Target, a bacterial Fido domain-containing protein: MKYLSIEEILILHEYQINTYGGKAGIQDLRMLESAVFRPQTTFDGKDLYETVFEKAVALLFSIIKNHPFVDGSKRTGLHAAITFLELNGHDIAATDSKLVKLGLDITSNLFDEKRAVEILRGF

Starting design, a 64-residue minibinder: PPSRSPEELAEVARVLMKKEPDHRKDFVENYERIYEEAKRKEPEAVAYRKRLYELLKEIEKELN

The site is mostly helical. One target stretch presents acidic E7, E8 and E14 beside nonpolar I11 and L12 and aromatic Y15; another presents H79, I82, T83 and E86, followed by a loop containing I92 and A94. Binder helix 1 spans both stretches, while helix 2 meets the first. All structures and binding effects are computed, so they are presumably sensible estimates but not measurements. Each step modifies the reference, the best design so far.

## Step 1: K19N

The interface after K19N is predicted to be more stable, and the variant becomes the reference. In helix 1, lysine formed salt bridges with target E86 and D91 and hydrogen-bonded to the I92 backbone. Asparagine only hydrogen-bonds to target E86, but binder K18 now pairs with that glutamate, perhaps compensating.

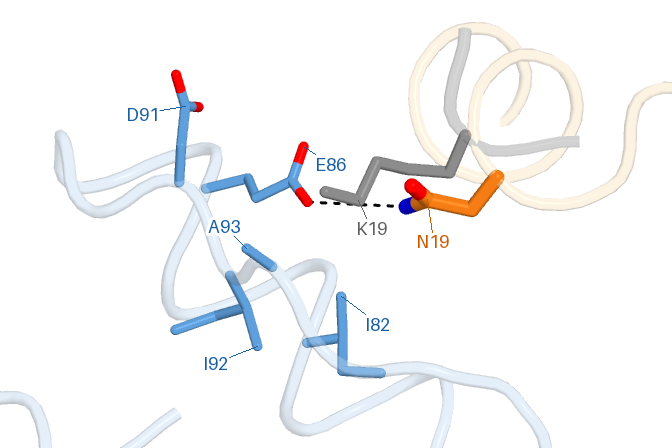
K19N near target E86, D91 and I92, with the old side chain gray, the new one orange and target residues blue. Only one of the repeated predictions is pictured each time, with dashes for its possible hydrogen bonds; the text follows the consensus of the predictions, so the two can differ.

## Step 2: N19R

Relative to the reference, N19R keeps predicted affinity near baseline and is not retained. Arginine lies against target I82 and forms a salt bridge with E86. Binder K18 loses its own bridge, and R4 and E20 lose backbone hydrogen bonds, so gains and losses may cancel.

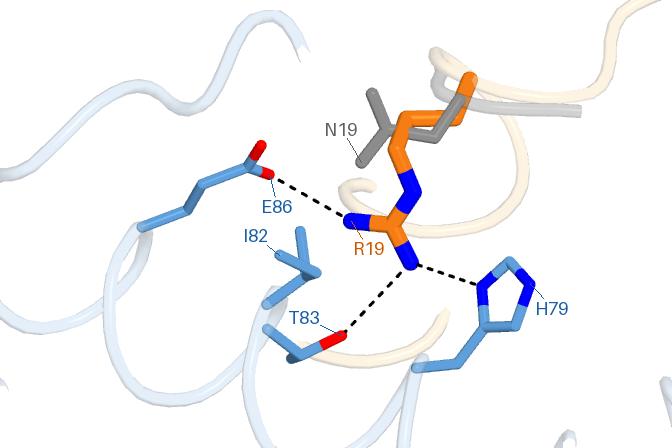
N19R beside target I82 and E86.

## Step 3: E11D+N19R+I34K

E11D+N19R+I34K is predicted to be a far stronger binder and becomes the reference. This time R19 also hydrogen-bonds to the target backbone at I92 and A94. In helix 2, K34 turns a marginal contact with target E14 into a salt bridge, while D11 in helix 1 just grazes target L87. Since N19R alone was neutral, the gain probably needs at least one of its companions.

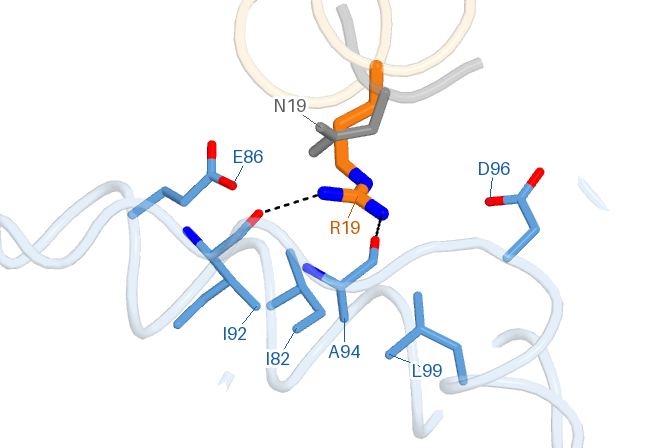
N19R with target I82, E86, I92 and A94.

## Step 4: L9F

Binding is modelled for L9F, which hurts it greatly. Phenylalanine meets the same target residues as this helix 1 leucine, E7, E8 and I11, yet binder R19 loses its bridge to target E86, and binder N30 its hydrogen bond to target E14. The bulky ring may disturb how the helices sit.

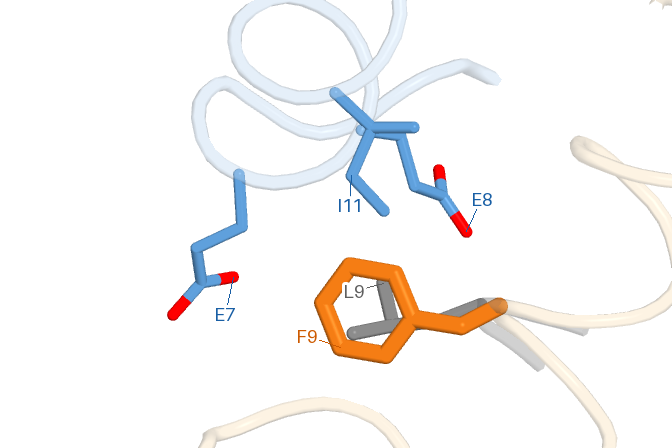
L9F against target E7, E8 and I11.

## Step 5: R4A

The N-terminal loop substitution R4A leaves predicted binding about as it is, and the reference keeps R4. Alanine still touches target E8 but gives up the salt bridge there and the hydrogen bonds to Y3 and E7. These links appear dispensable, or are offset by new packing between binder Y31 and target I11.

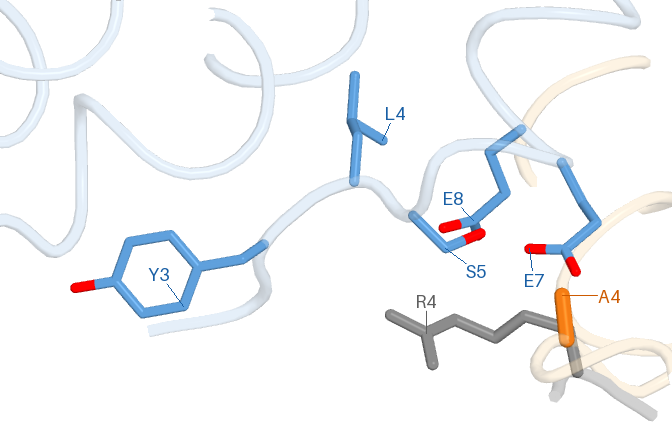
R4A near target Y3, S5, E7 and E8.

## Step 6: H23W+F27R+K34M

After H23W+F27R+K34M, the interface is expected to be far less stable. The substitutions replace a loop histidine lying against target Y15 and T19, a helix 2 ring covering I11 and Y15, and the charged partner of E14. The variant cannot be placed reliably, and no single cause can be assigned.

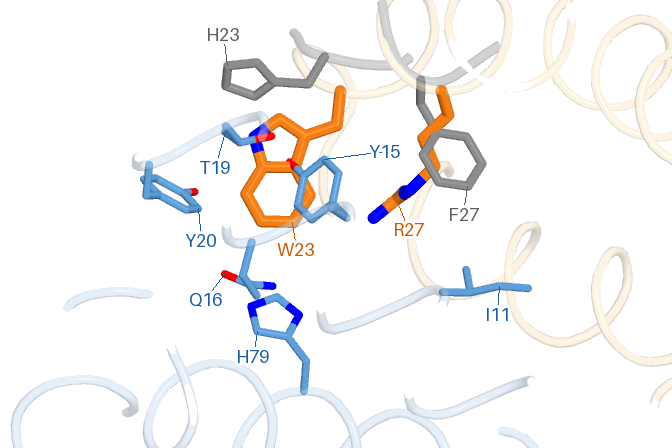
H23W+F27R, laid onto the reference pose, near target I11, Y15 and T19.

## Step 7: D11L

Against the reference, D11L sharply lowers predicted affinity and leaves the binding mode uncertain. Aspartate only brushes target L87, so its contacts do not explain the loss.

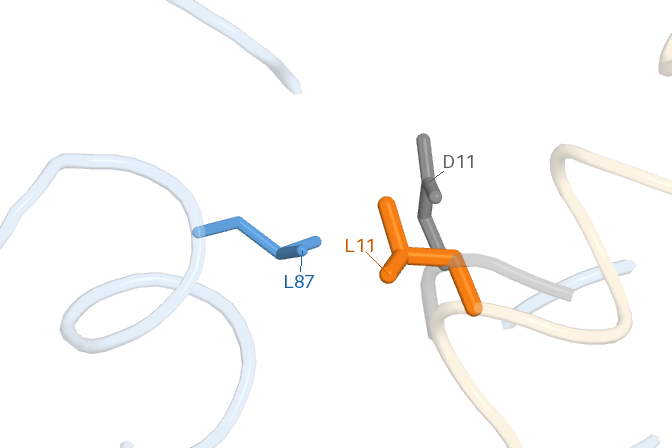
D11L beside target L87.

## Step 8: H23N

As a variant of the reference, H23N is predicted to be a weaker binder. Asparagine keeps contact with target T19 but not Y15, and binder E20 trades its side-chain hydrogen bond to that tyrosine for a backbone one. The histidine ring may help organize the loop around target Y15.

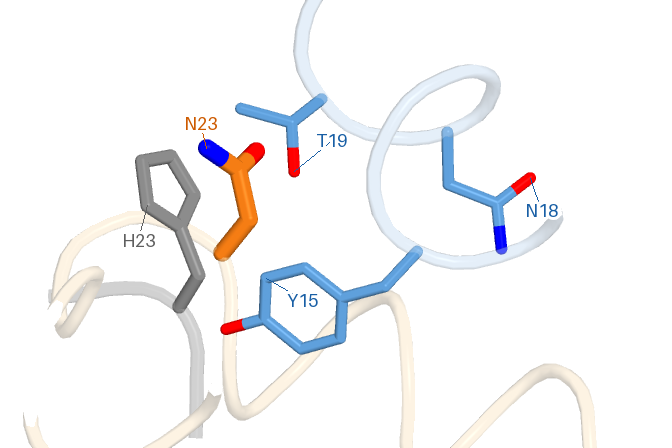
H23N near target Y15, N18 and T19.

## Step 9: E8Q+L9I+V15F

Binding is computed for E8Q+L9I+V15F and suffers badly. All three helix 1 positions keep their neighbors, with F15 facing target T83, E86 and L87. However, binder V12 parts from target T83, and binder E20 loses its hydrogen bond to target Y15. Crowding by phenylalanine is possible but is not tested alone.

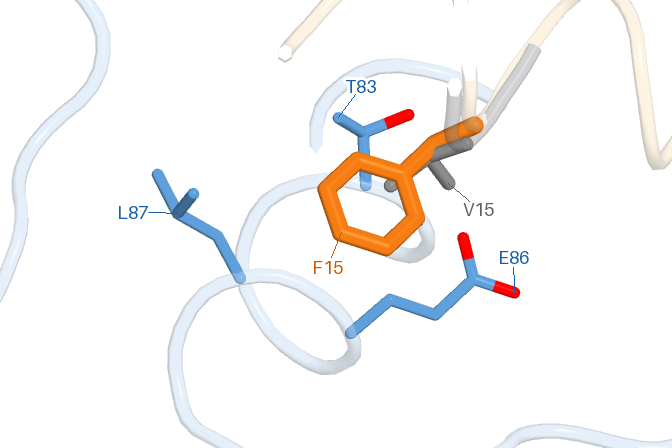
V15F against target T83, E86 and L87.

## Step 10: R19D

The charge reversal R19D greatly weakens predicted binding, and no dependable complex emerges. Aspartate cannot donate arginine's hydrogen bonds to the target backbone at I92 and A94, and it would probably be repelled by target E86.

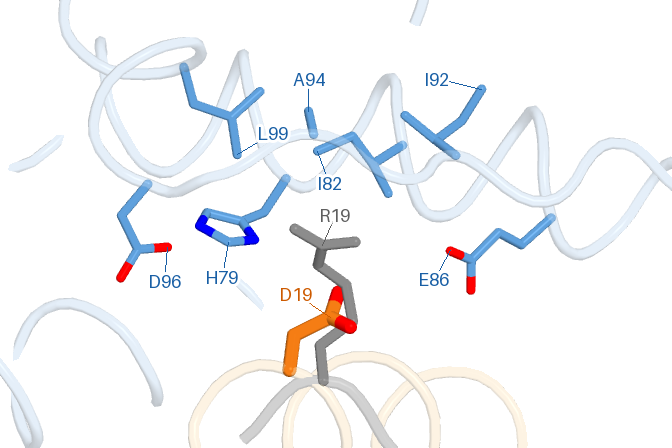
R19D near target E86, I92, A94 and D96.

## Step 11: L9K

The modelled interface after L9K is far less stable, with no trustworthy placement of the binder. Although target E7 and E8 are acidic, lysine apparently cannot replace leucine's nonpolar packing against them and I11.

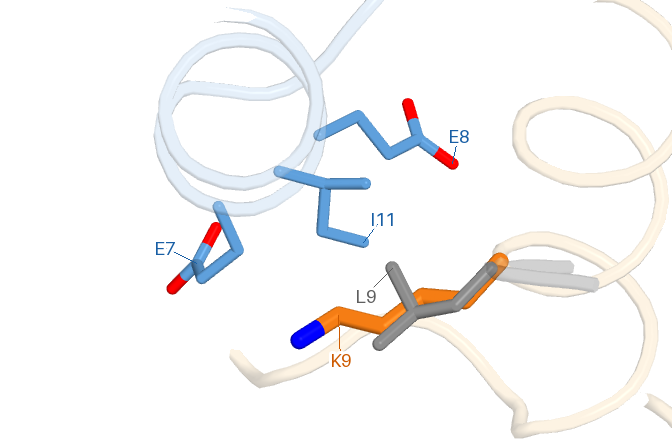
L9K near target E7, E8 and I11.

## Step 12: L9I

With the reference as baseline, L9I raises predicted affinity and is carried forward. Packing narrows from target E7, E8 and I11 to I11 alone. Binder E20 gains a hydrogen bond to target Y20, while binder R19 loses its bridge to target E86. Isoleucine's shape may seat the helix better, which suggests that the loss in step 9 involves E8Q, V15F or both.

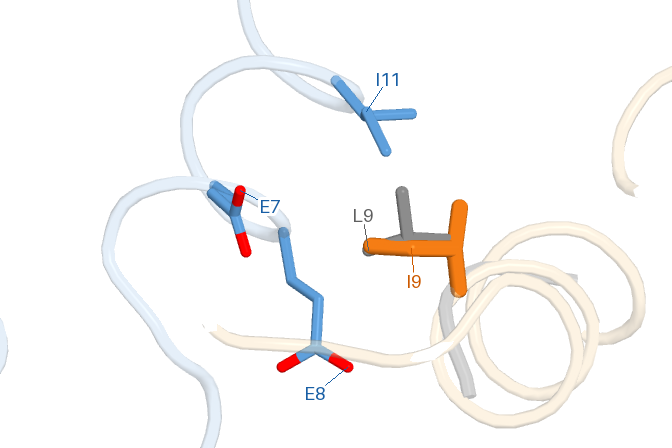
L9I beside target E7, E8 and I11.

## Step 13: E20I+H23V+N30R

E20I+H23V+N30R is expected to be a far weaker binder. In the loop, I20 cannot hydrogen-bond to target Y15 and Y20, and V23 exchanges target T19 for I11. In helix 2, R30 forms salt bridges with target E7 and E14, but the binder shifts and its S3 releases target E7. The added charge pairs apparently do not make up for the disruption.

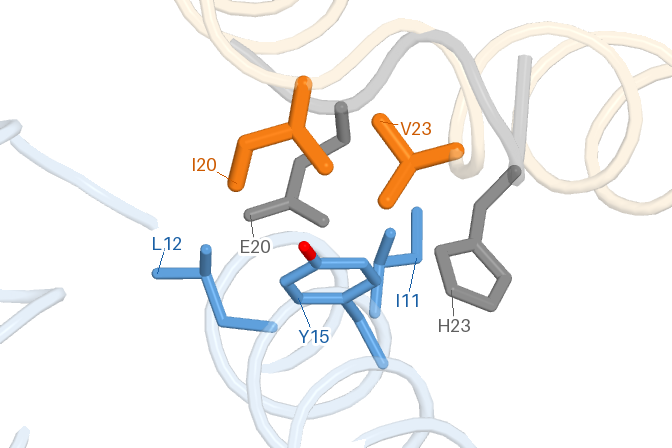
E20I+H23V near target I11, L12 and Y15, with the old binder laid onto the new pose.

## Step 14: D11Y+L16E+E20D

Binding is modelled for D11Y+L16E+E20D, which damages it severely and yields no reliable arrangement. L16E puts a charge where helix 1 rested on target L12 and Y15, E20D shortens the side chain reaching Y15 and Y20, and D11Y alters a position already found sensitive. Any of these could contribute.

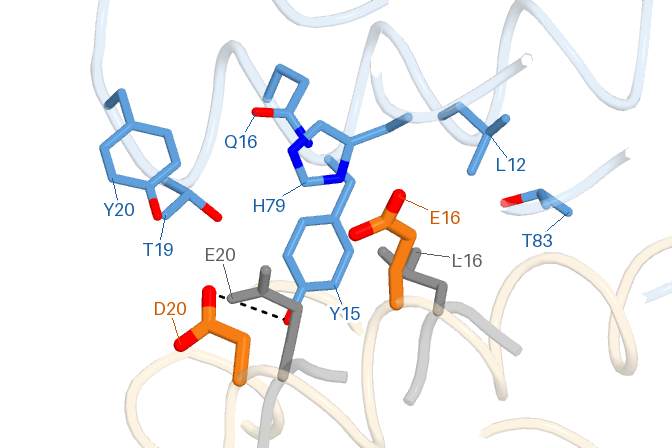
L16E+E20D near target L12, Y15, Y20 and H79.

## Step 15: I9H

The helix 1 substitution I9H greatly weakens predicted binding. Histidine still meets target I11, but binder V12 and K18 lose contacts with target T83 and E86, respectively. Binder R19 trades its bond to the target I92 backbone for bonds to H79 and T83. As with phenylalanine, a ring seems to fit poorly here.

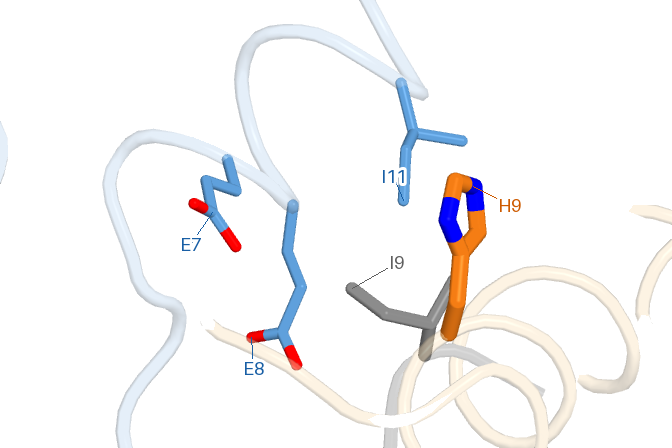
I9H near target E7, E8 and I11.

## Step 16: P2S+A13L+F27I

The interface after P2S+A13L+F27I is predicted to be more stable, making this the reference. In helix 1, L13 reaches target I11, which alanine did not, while I27 leaves I11 and keeps Y15. Binder S2, like proline, only skims target E7, and binder S3 loses its hydrogen bonds there. Redistributed nonpolar packing may explain the gain, though no substitution is isolated.

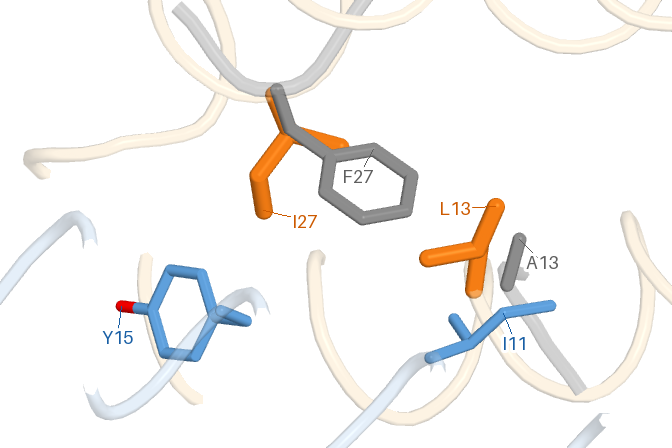
A13L+F27I beside target I11 and Y15.

## Step 17: E20F

Compared with the reference, E20F steeply lowers computed affinity. Phenylalanine preserves packing against target Y15 and H79 but loses the hydrogen bonds to Y15 and Y20, and binder N30 releases target E14. Those bonds seem to matter more than relieving glutamate's repulsion from nearby target D96.

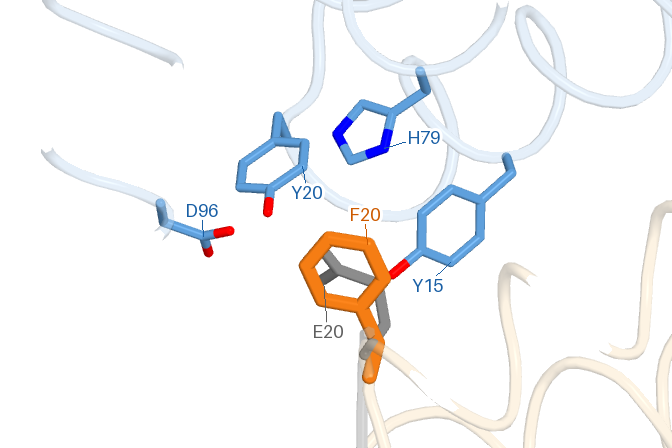
E20F among target Y15, Y20, H79 and D96.

## Step 18: S2F+E8M+H23Y

S2F+E8M+H23Y is modelled as a much weaker binder. Binder positions 2 and 8 have little or no target contact before or after, while Y23 keeps target Y15 but loses T19. Binder L16, R19 and E20 also shed contacts. The larger ring may displace the loop, though its effect cannot be separated from the others.

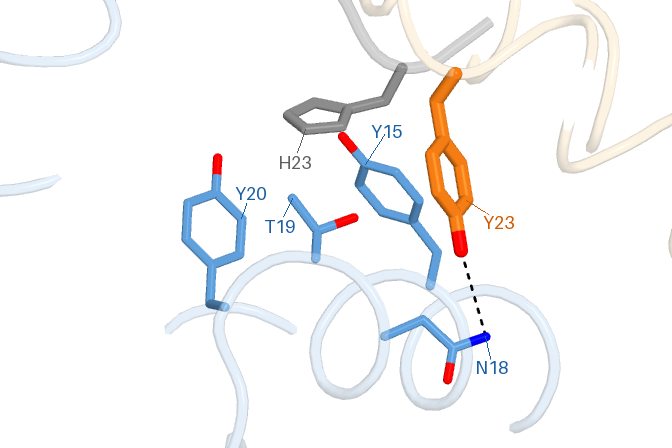
H23Y near target Y15, N18, T19 and Y20.

## Step 19: I9M+V12L+K18E

Binding is computed for I9M+V12L+K18E, which hurts it greatly. Along helix 1, M9 adds contact with target E7, the new leucine leaves target L12 and T83 for I11, and E18 forfeits the bridge to target E86. Binder L13 and L16 also lose packing. Altered fit and charge reversal are both plausible causes.

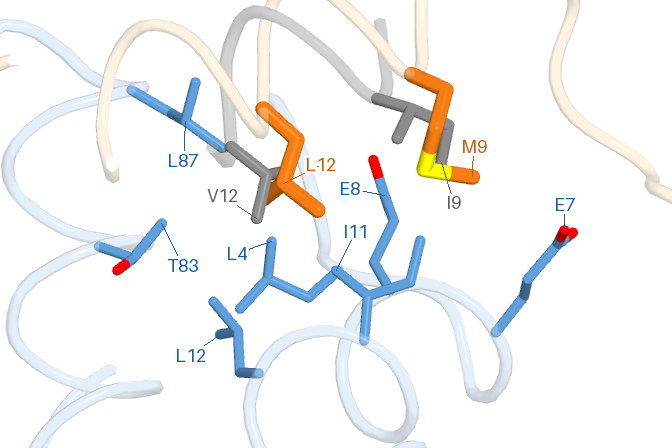
I9M+V12L near target E7, E8, I11, L12 and T83.

## The resulting design

The best design comes from step 16. It carries P2S+L9I+E11D+A13L+K19R+F27I+I34K relative to the start and is predicted to bind far more strongly, through a confidently modelled interface.

Final sequence: PSSRSPEEIADVLRVLMKREPDHRKDIVENYERKYEEAKRKEPEAVAYRKRLYELLKEIEKELN

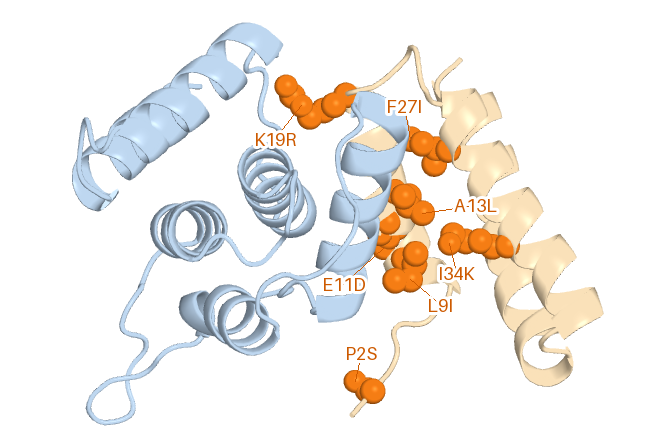
The final complex, with the target pale blue, the binder pale orange and side chains that differ from the start as orange spheres.

## What the target favors

The predictions favor an aliphatic binder face of I9, V12, L13, V15, L16 and I27, covering target I11, L12, Y15 and T83. Binder position 9 is selective: isoleucine outranks leucine, whereas phenylalanine, histidine and lysine fare far worse. In the binder loop, they favor E20 hydrogen-bonding to target Y15 and Y20, and H23 resting against target Y15 and T19.

Around this core, the favored binder side chains are basic or hydrogen-bond donors: K18 for target E86, R19 for target D96 and the I92 and A94 backbone, and N30 and K34 for target E14. Binder R4 appears replaceable by alanine, whereas D11 is worth keeping despite its minimal contact.

The predictions argue against aspartate at binder position 19, leucine at 11, phenylalanine at 20 and asparagine at 23. Extra bulk at 12, 15 or 23, charge at 16 or 27, and an acid at 18 also look unfavorable, although that evidence comes only from combined substitutions.